The target was a DUF1643 domain-containing protein from Chloroflexota: MSGSSAPSKTSIATGAARFSDDRKYRYLLTREFGGISTCLFLMLNPSIADDVVDDPTIRRCIGFARREGFGRLEIVNLYGFMATEPSTLFAEQDPIGTENDSAIEESLDRANLVIAAWGNHGSHTPNRVEHVVGMIRNYGKRAVCFGLTKQIQPRHPLYLAANTALIEFPT

The starting design was a minibinder of 79 residues: QKYDVPEEMAKKHAEMMRKIAEGMAAFGAKLGKDGSGPMNLENPVFKAFPQTEVYSRIFDDFLASMDRFYEEHPEKKNQ

Folding the sequences together gives this model.
């Protein structure tokens, strides 16, 4: 159906993404816009986004990364499974995906700043959040966020004002 | 208490989704085998030219409307 099964993008390029072989999971999304310093967003899960057109969340992340002076954006997620609705995500038997943790670790290693931004649904699986926060800590990375929800989860970027300030995120 | 999504933003998001659906339906109707459904992102027509431009405009309009909302209601930024 998707016409050609266009070759998976295995090399880094502007607008690149790394998918599972069955394309049910997206483990990494990258965007380059004029520099090598890397801003890493750690969010909940990928929506169905093609690397041809950035959706509003990705556009917002790019805007924040540019605002902070970075030339490169990476996005990884608590869960690799692509789903538009959280209910679909949490109904999946394996929402993480087999390559997701290694993708997070590789991105942490490259990152100059980590922005935690997985939103309030992180409170549904506190063990997963704790595991990923542990990875950030183990890589010695400074973590920030755009604020915390009442359930102490870092705010998702989609609905934020473009001038929302970053604060320290406890790891 | 509610989540971090103010009601005004949820309405703007719903308007964006409606515009996407309308754009898909109008474009699909032009191609004759159309009727695939306005929000069928798996439709190959959706992934080809000129849907990329339609999506980009709709997404940028949504983000601009959000920025305007926060300019008019700065107290809502931390909601």

The site comprised a target loop from Ile48 to Asp55, mixing aliphatic and acidic side chains, a helix bearing Pro56, Arg59 and Arg60, and a second loop around Tyr159. The binder's third helix lay across all three elements, while its first helix also touched target Pro56 and Tyr159. All structures and binding effects described here were computed, not measured.

## Step 1: p.Phe59Lys

Binder Phe59, in the third helix, rested against target Val53, Asp54, Asp55, Pro56 and Arg59. The predicted binding outlook for p.Phe59Lys was strongly negative. The variant could not be placed reliably on the target. Despite the nearby aspartates, lysine probably lost nonpolar packing and brought a positive charge too close to target Arg59.

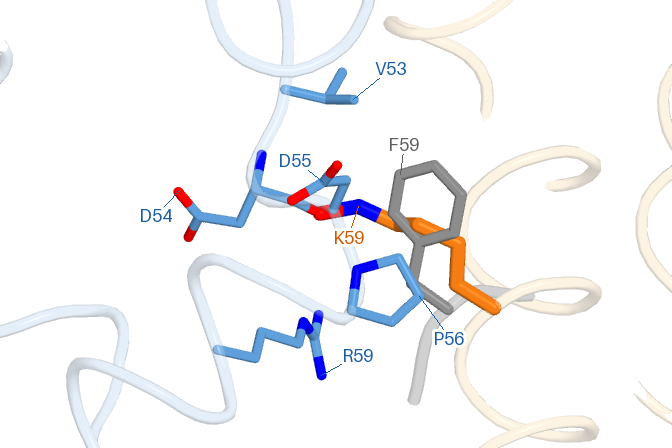
The p.Phe59Lys substitution, with the old side chain in gray, the new one in orange, and target Val53, Asp54, Asp55, Pro56 and Arg59 in blue. These views use one predicted model apiece and draw its polar contacts as dashes; the text goes by what most predictions agree on, which may be fewer bonds.

## Step 2: p.Asn43Gln and p.Met66Arg

Binder Asn43, in a loop, had no lasting target contact, whereas Met66, in the third helix, leaned on target Tyr159. Next to the running best, the variant with p.Asn43Gln and p.Met66Arg was predicted to bind far worse. No dependable arrangement of the complex emerged. Burial of a charge at position 66 was the likelier cause, although neither substitution was tested alone.

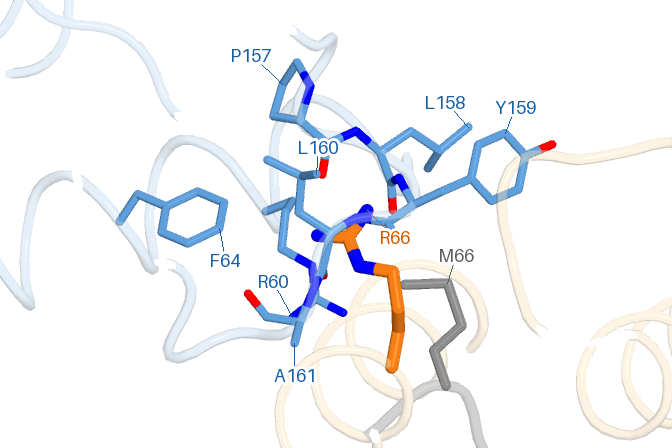
The p.Met66Arg substitution, overlaid on the earlier pose, near target Arg60, Leu158, Tyr159 and Leu160.

## Step 3: p.Pro50Ala

Binder Pro50, in the second helix, made no consistent contact with the target. Engineered into the running best, p.Pro50Ala tightened predicted binding and was carried forward.

The binder shifted, bringing Ala50 against target Val53, binder Leu41 against target Asp50 and Val53, and binder Phe46 against target Ile48. Binder Phe59 lost target Val53 and Asp54, and binder Leu63 lost target Pro56. Proline cannot donate a backbone hydrogen bond, so its removal may have let the helix settle against the target loop.

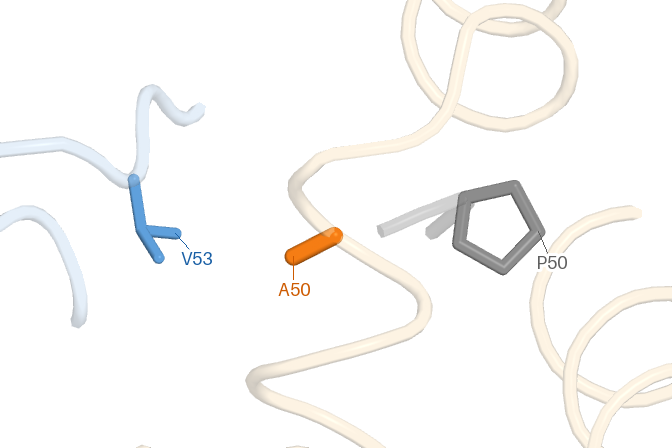
The p.Pro50Ala substitution beside target Val53, with the earlier binder overlaid on the variant's pose.

## Step 4: p.Leu41Trp and p.Ser56Gln

Binder Leu41, in a loop, touched target Ile48, Asp50 and Val53, and binder Ser56, in the third helix, hydrogen-bonded to target Arg59. Together, p.Leu41Trp and p.Ser56Gln likely disfavored complex formation. Gln56 still bonded to target Arg59, but Trp41 lay against target Phe19 and Arg23, and binder Gln51 lost target Val52. The indole may have been too large for the space that leucine had filled.

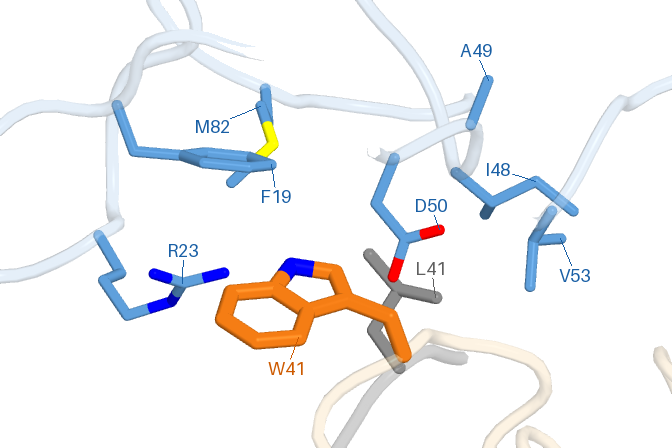
The p.Leu41Trp substitution among target Phe19, Arg23, Ile48, Asp50 and Val53.

## Step 5: p.Met66Glu

Binder Met66, the neighbor of target Tyr159, was next changed alone. With p.Met66Glu, the modelled association seemed to deteriorate sharply, and no trustworthy pose was found. Since variants with either charge had now fared badly, this position probably needed a nonpolar side chain against the aromatic ring.

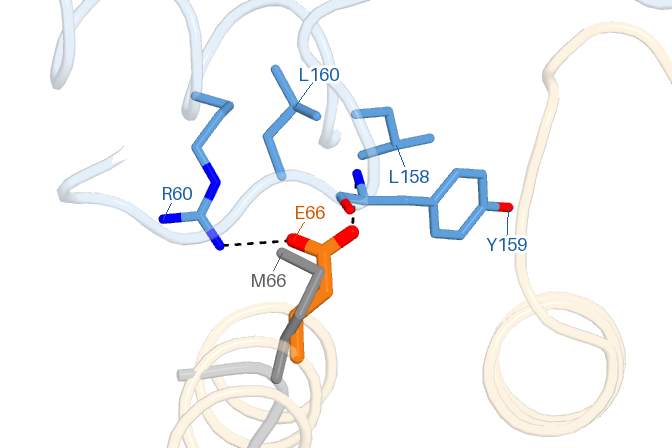
The p.Met66Glu substitution near target Arg60, Leu158, Tyr159 and Leu160.

## Step 6: p.Lys47Val and p.Gln79Tyr

Binder Lys47, in the second helix, formed a salt bridge with target Asp50, and the binder's terminal Gln79 grazed target Arg155. The computed effect of p.Lys47Val with p.Gln79Tyr on binding was neutral, and neither was kept. Val47 only brushed target Val53, which binder Phe46 now touched, while Tyr79 lay against target Arg155, Tyr159 and Leu160. The added packing may have offset the lost salt bridge.

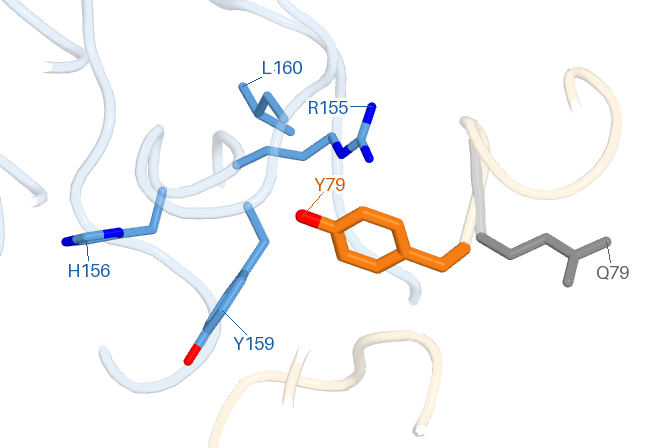
The p.Gln79Tyr substitution beside target Arg155, His156, Tyr159 and Leu160.

## Step 7: p.Lys2Gln and p.Phe59Tyr

Binder Lys2 touched target Leu44 and Pro86 and hydrogen-bonded to Asn45, while binder Phe59 covered target Asp55, Pro56 and Arg59. The predicted binding outlook for p.Lys2Gln with p.Phe59Tyr was neutral, so the running best stood. Gln2 made a backbone hydrogen bond to target His121, and binder His13 lost its bond to target Tyr159. Tyr59 kept the partners of phenylalanine, suggesting that the two rings served similarly.

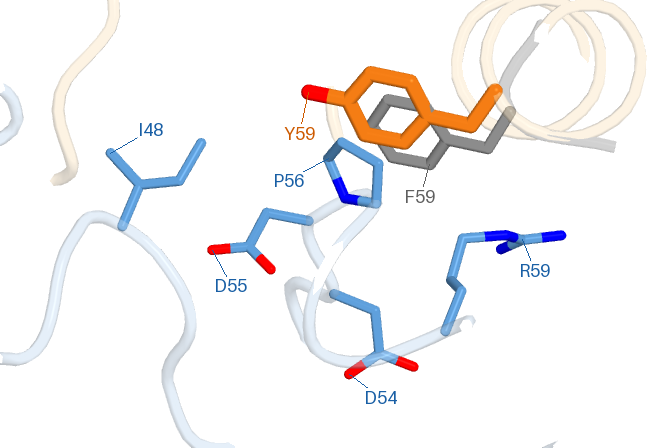
The p.Phe59Tyr substitution with target Ile48, Asp54, Asp55, Pro56 and Arg59.

## Step 8: p.Tyr3Ile and p.Met66Ile

Binder Tyr3, in the N-terminal loop, contacted target His156 and Tyr159, sharing the latter with binder Met66. Next to the running best, the variant with p.Tyr3Ile and p.Met66Ile was predicted to bind better, and both substitutions were kept.

Ile3 had no persistent partner, and Ile66 stayed on target Tyr159. Binder Phe62 reached target Leu158, and new hydrogen bonds joined the backbone of binder Leu63 to target Arg60 and binder Asp67 to the backbone of target Ala162. Binder His13 lost its bond to target Tyr159, and binder Phe46 and Gln51 left target Ile48 and Val52. The third helix may have seated better, through either substitution or both.

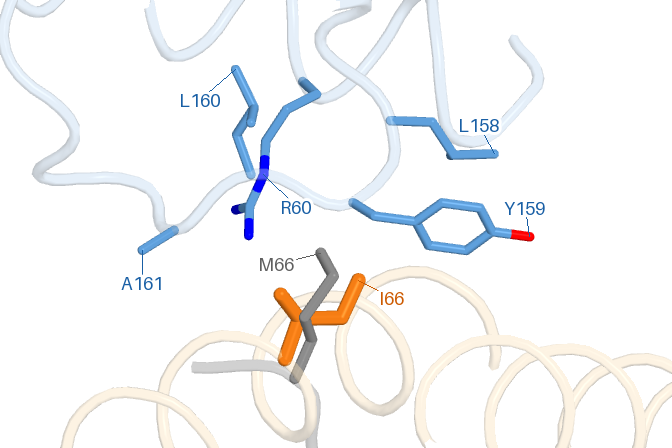
The p.Met66Ile substitution near target Arg60, Leu158, Tyr159, Leu160 and Ala161.

## Step 9: p.Pro6Ala and p.Phe59Leu

Binder Pro6, in the first helix, had no regular target partner, and binder Phe59 still covered target Asp55, Pro56 and Arg59. Engineered into the running best, p.Pro6Ala and p.Phe59Leu greatly tightened predicted binding, and both were carried forward.

Leu59 fitted against target Asp54, Asp55 and Pro56. Binder Phe46 and Gln51 regained target Ile48 and Val52, and binder Tyr55 hydrogen-bonded to the backbone of target Asp54. The smaller leucine may have allowed a closer approach to this loop. Ala6 gained no contact, but could have contributed by steadying its helix.

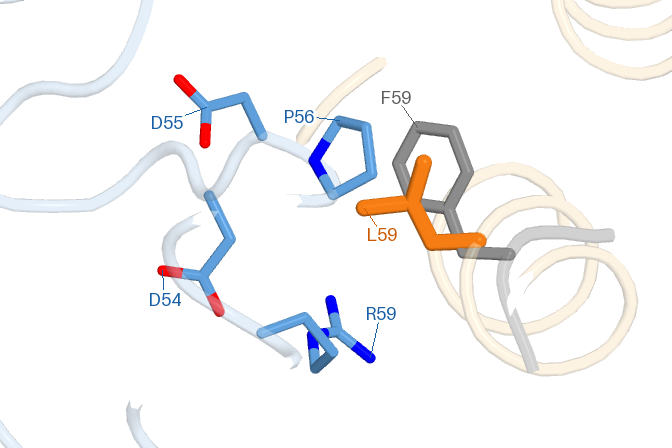
The p.Phe59Leu substitution with target Asp54, Asp55, Pro56 and Arg59.

## Step 10: p.Tyr70Lys

Binder Tyr70, in the third helix, touched target Ala161 and hydrogen-bonded to the backbone of target Tyr159. The p.Tyr70Lys substitution likely left complex formation unaffected and was not retained. Lys70 still touched target Ala161, which binder Lys77 released, but lay near the like charge of target Arg155. A new backbone hydrogen bond from binder Gln79 to that arginine may have compensated.

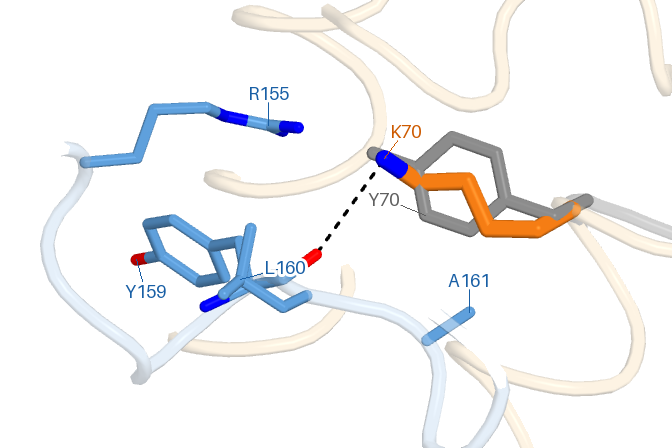
The p.Tyr70Lys substitution beside target Arg155, Tyr159, Leu160 and Ala161.

## Step 11: p.Ile66Met

Binder Ile66, resting on target Tyr159, was returned to methionine. With p.Ile66Met, the modelled association seemed to hold, and the running best kept isoleucine. Met66 touched target Leu158 and Tyr159, while binder Leu59 lost target Pro56 and binder Asp67 lost its bond to target Ala162. Either nonpolar residue apparently served, which cautioned against crediting the gain in step 8 to Ile66 alone.

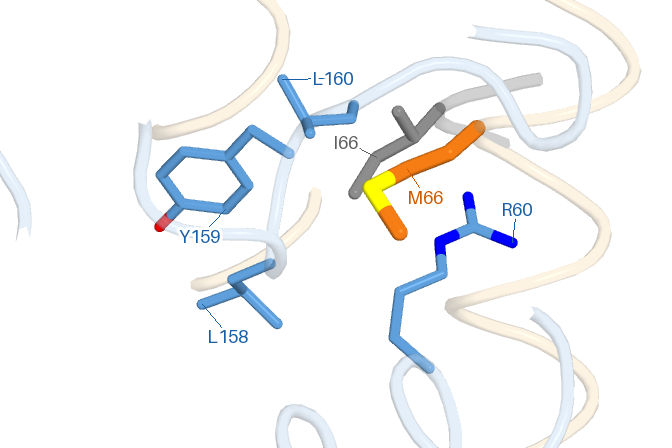
The p.Ile66Met substitution near target Arg60, Leu158, Tyr159 and Leu160.

## Step 12: p.Met39Phe

Binder Met39, in a loop, only skimmed target Ile48. The computed effect of p.Met39Phe on binding was neutral, and methionine stayed. Phe39 made the same glancing contact, probably lying too far out for its ring to bury useful surface.

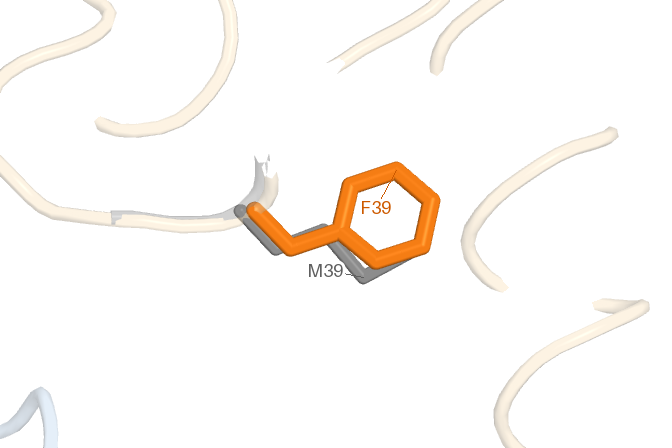
The p.Met39Phe substitution, with no target residue near enough to be drawn.

## Step 13: p.Lys47Arg

Binder Lys47 was still paired with target Asp50. The predicted binding outlook for p.Lys47Arg was neutral, leaving the running best unchanged. Arg47 formed salt bridges with both target Asp50 and Asp51, but the extra pairing perhaps did little more than repay the cost of displacing water.

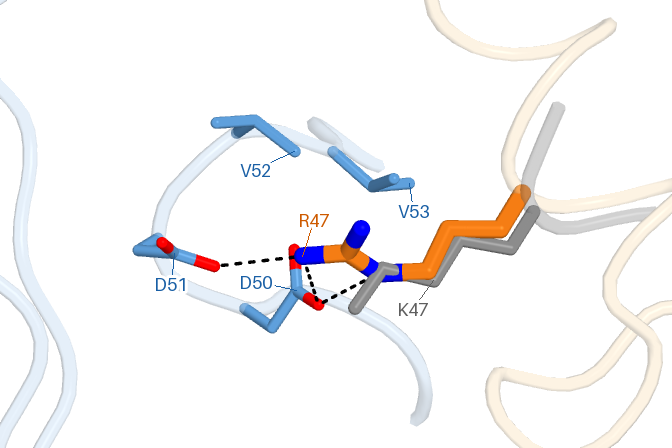
The p.Lys47Arg substitution beside target Asp50, Asp51, Val52 and Val53.

## Step 14: p.Lys47Tyr and p.Ser56Asp

This step altered binder Lys47, the partner of target Asp50, and binder Ser56, hydrogen-bonded to target Arg59. Next to the running best, the variant with p.Lys47Tyr and p.Ser56Asp was predicted to bind about equally well and was set aside. Tyr47 hydrogen-bonded to target Asp50 and lay along it, Val52 and Val53, while Asp56 formed a salt bridge with target Arg59. One ion pair may simply have replaced another.

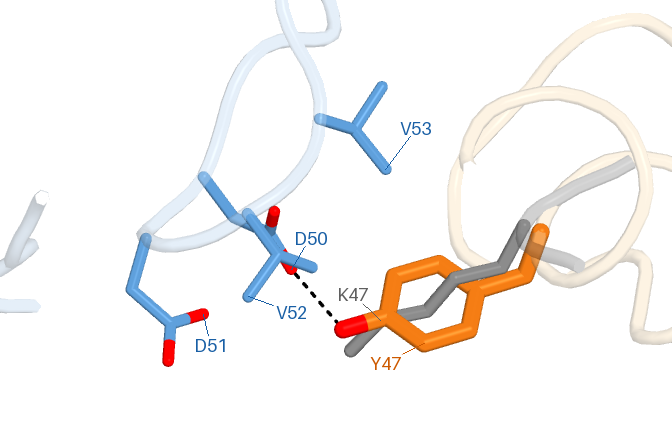
The p.Lys47Tyr substitution beside target Asp50, Asp51, Val52 and Val53.

## Step 15: p.Ala50Gly and p.Lys77Met

Binder Ala50 sat on target Val53, and binder Lys77, in the C-terminal loop, touched target Ala161 and hydrogen-bonded to Asn163. Together, p.Ala50Gly and p.Lys77Met likely left complex formation unaffected, and neither was adopted. Gly50 scarcely reached target Val53, but binder Tyr55 now did. Met77 touched target Asn163 and made a backbone hydrogen bond to target Arg155. The absence of proline at position 50 may therefore have mattered more than alanine's methyl group.

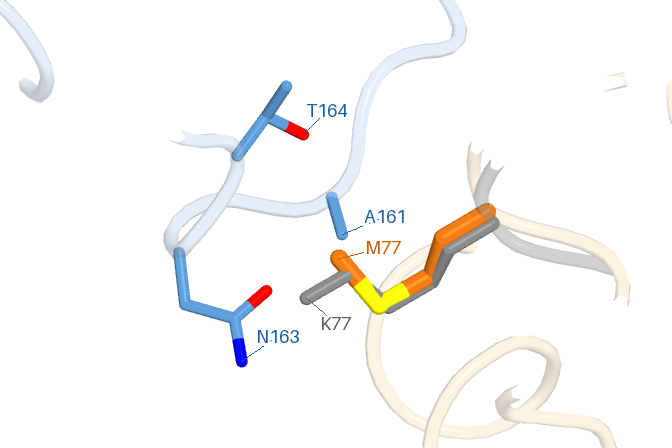
The p.Lys77Met substitution near target Ala161, Asn163 and Thr164.

## Step 16: p.Met9Tyr and p.Leu59Tyr

Binder Met9, in the first helix, leaned on target Tyr159, and binder Leu59 on target Asp54, Asp55 and Pro56. Engineered into the running best, p.Met9Tyr and p.Leu59Tyr greatly loosened predicted binding and were not kept.

Tyr9 added a contact with target Leu158 and Tyr59 one with target Arg59, but binder Leu41 and Phe46 lost target Ile48, and binder Gln51 lost target Val52. A ring at position 59 may have held the binder off this loop, undoing the gain of step 9, although Tyr9 could also have contributed.

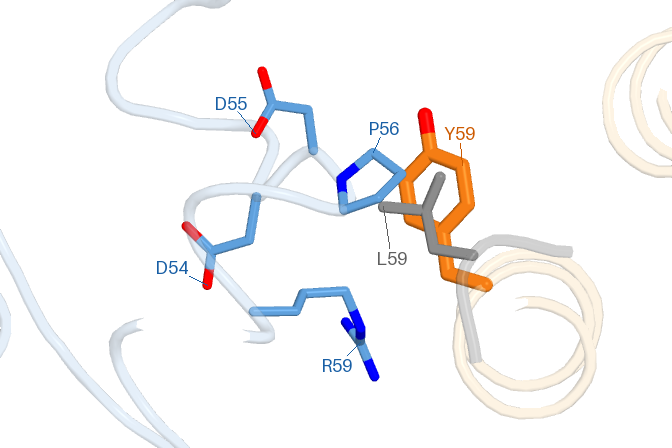
The p.Leu59Tyr substitution with target Asp54, Asp55, Pro56 and Arg59.

## What the target favored

The best design, from step 9, carried p.Tyr3Ile, p.Pro6Ala, p.Pro50Ala, p.Phe59Leu and p.Met66Ile. Its interface was modelled with confidence, and it was predicted to bind far better than the start.

Its sequence was: QKIDVAEEMAKKHAEMMRKIAEGMAAFGAKLGKDGSGPMNLENPVFKAFAQTEVYSRILDDFLASIDRFYEEHPEKKNQ

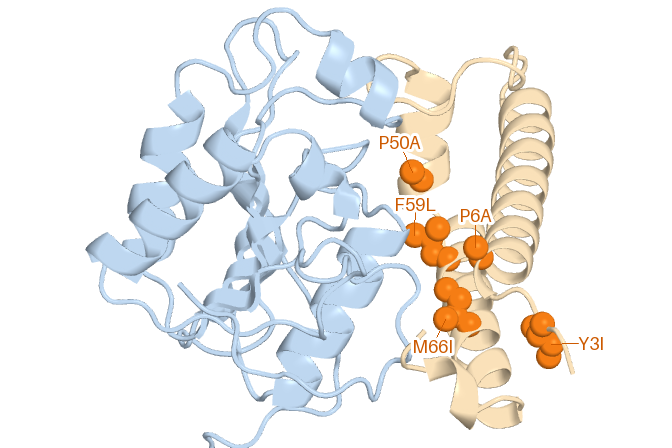
The whole complex, with the target in pale blue, the binder in pale orange, and side chains that differ from the start as orange spheres.

The predictions favored two nonpolar anchors on the binder's third helix: leucine at position 59, against target Asp54 to Pro56, and isoleucine or methionine at position 66, against target Tyr159. Around them, binder Phe62 spanned target Pro56, Leu158 and Tyr159, and binder Asp60 and Asp67 paired with target Arg59 and Arg60, although these three binder residues were never varied. The predictions also favored a small residue in place of proline at binder position 50, with binder Leu41 and Phe46 resting on target Ile48.

Binder positions 39, 47, 70, 77 and 79 tolerated the substitutions tried, and extra contacts there brought no predicted gain. The clearest thing to avoid was charge at either anchor. Evidence from paired substitutions also argued against an aromatic ring at position 59 and tryptophan at position 41.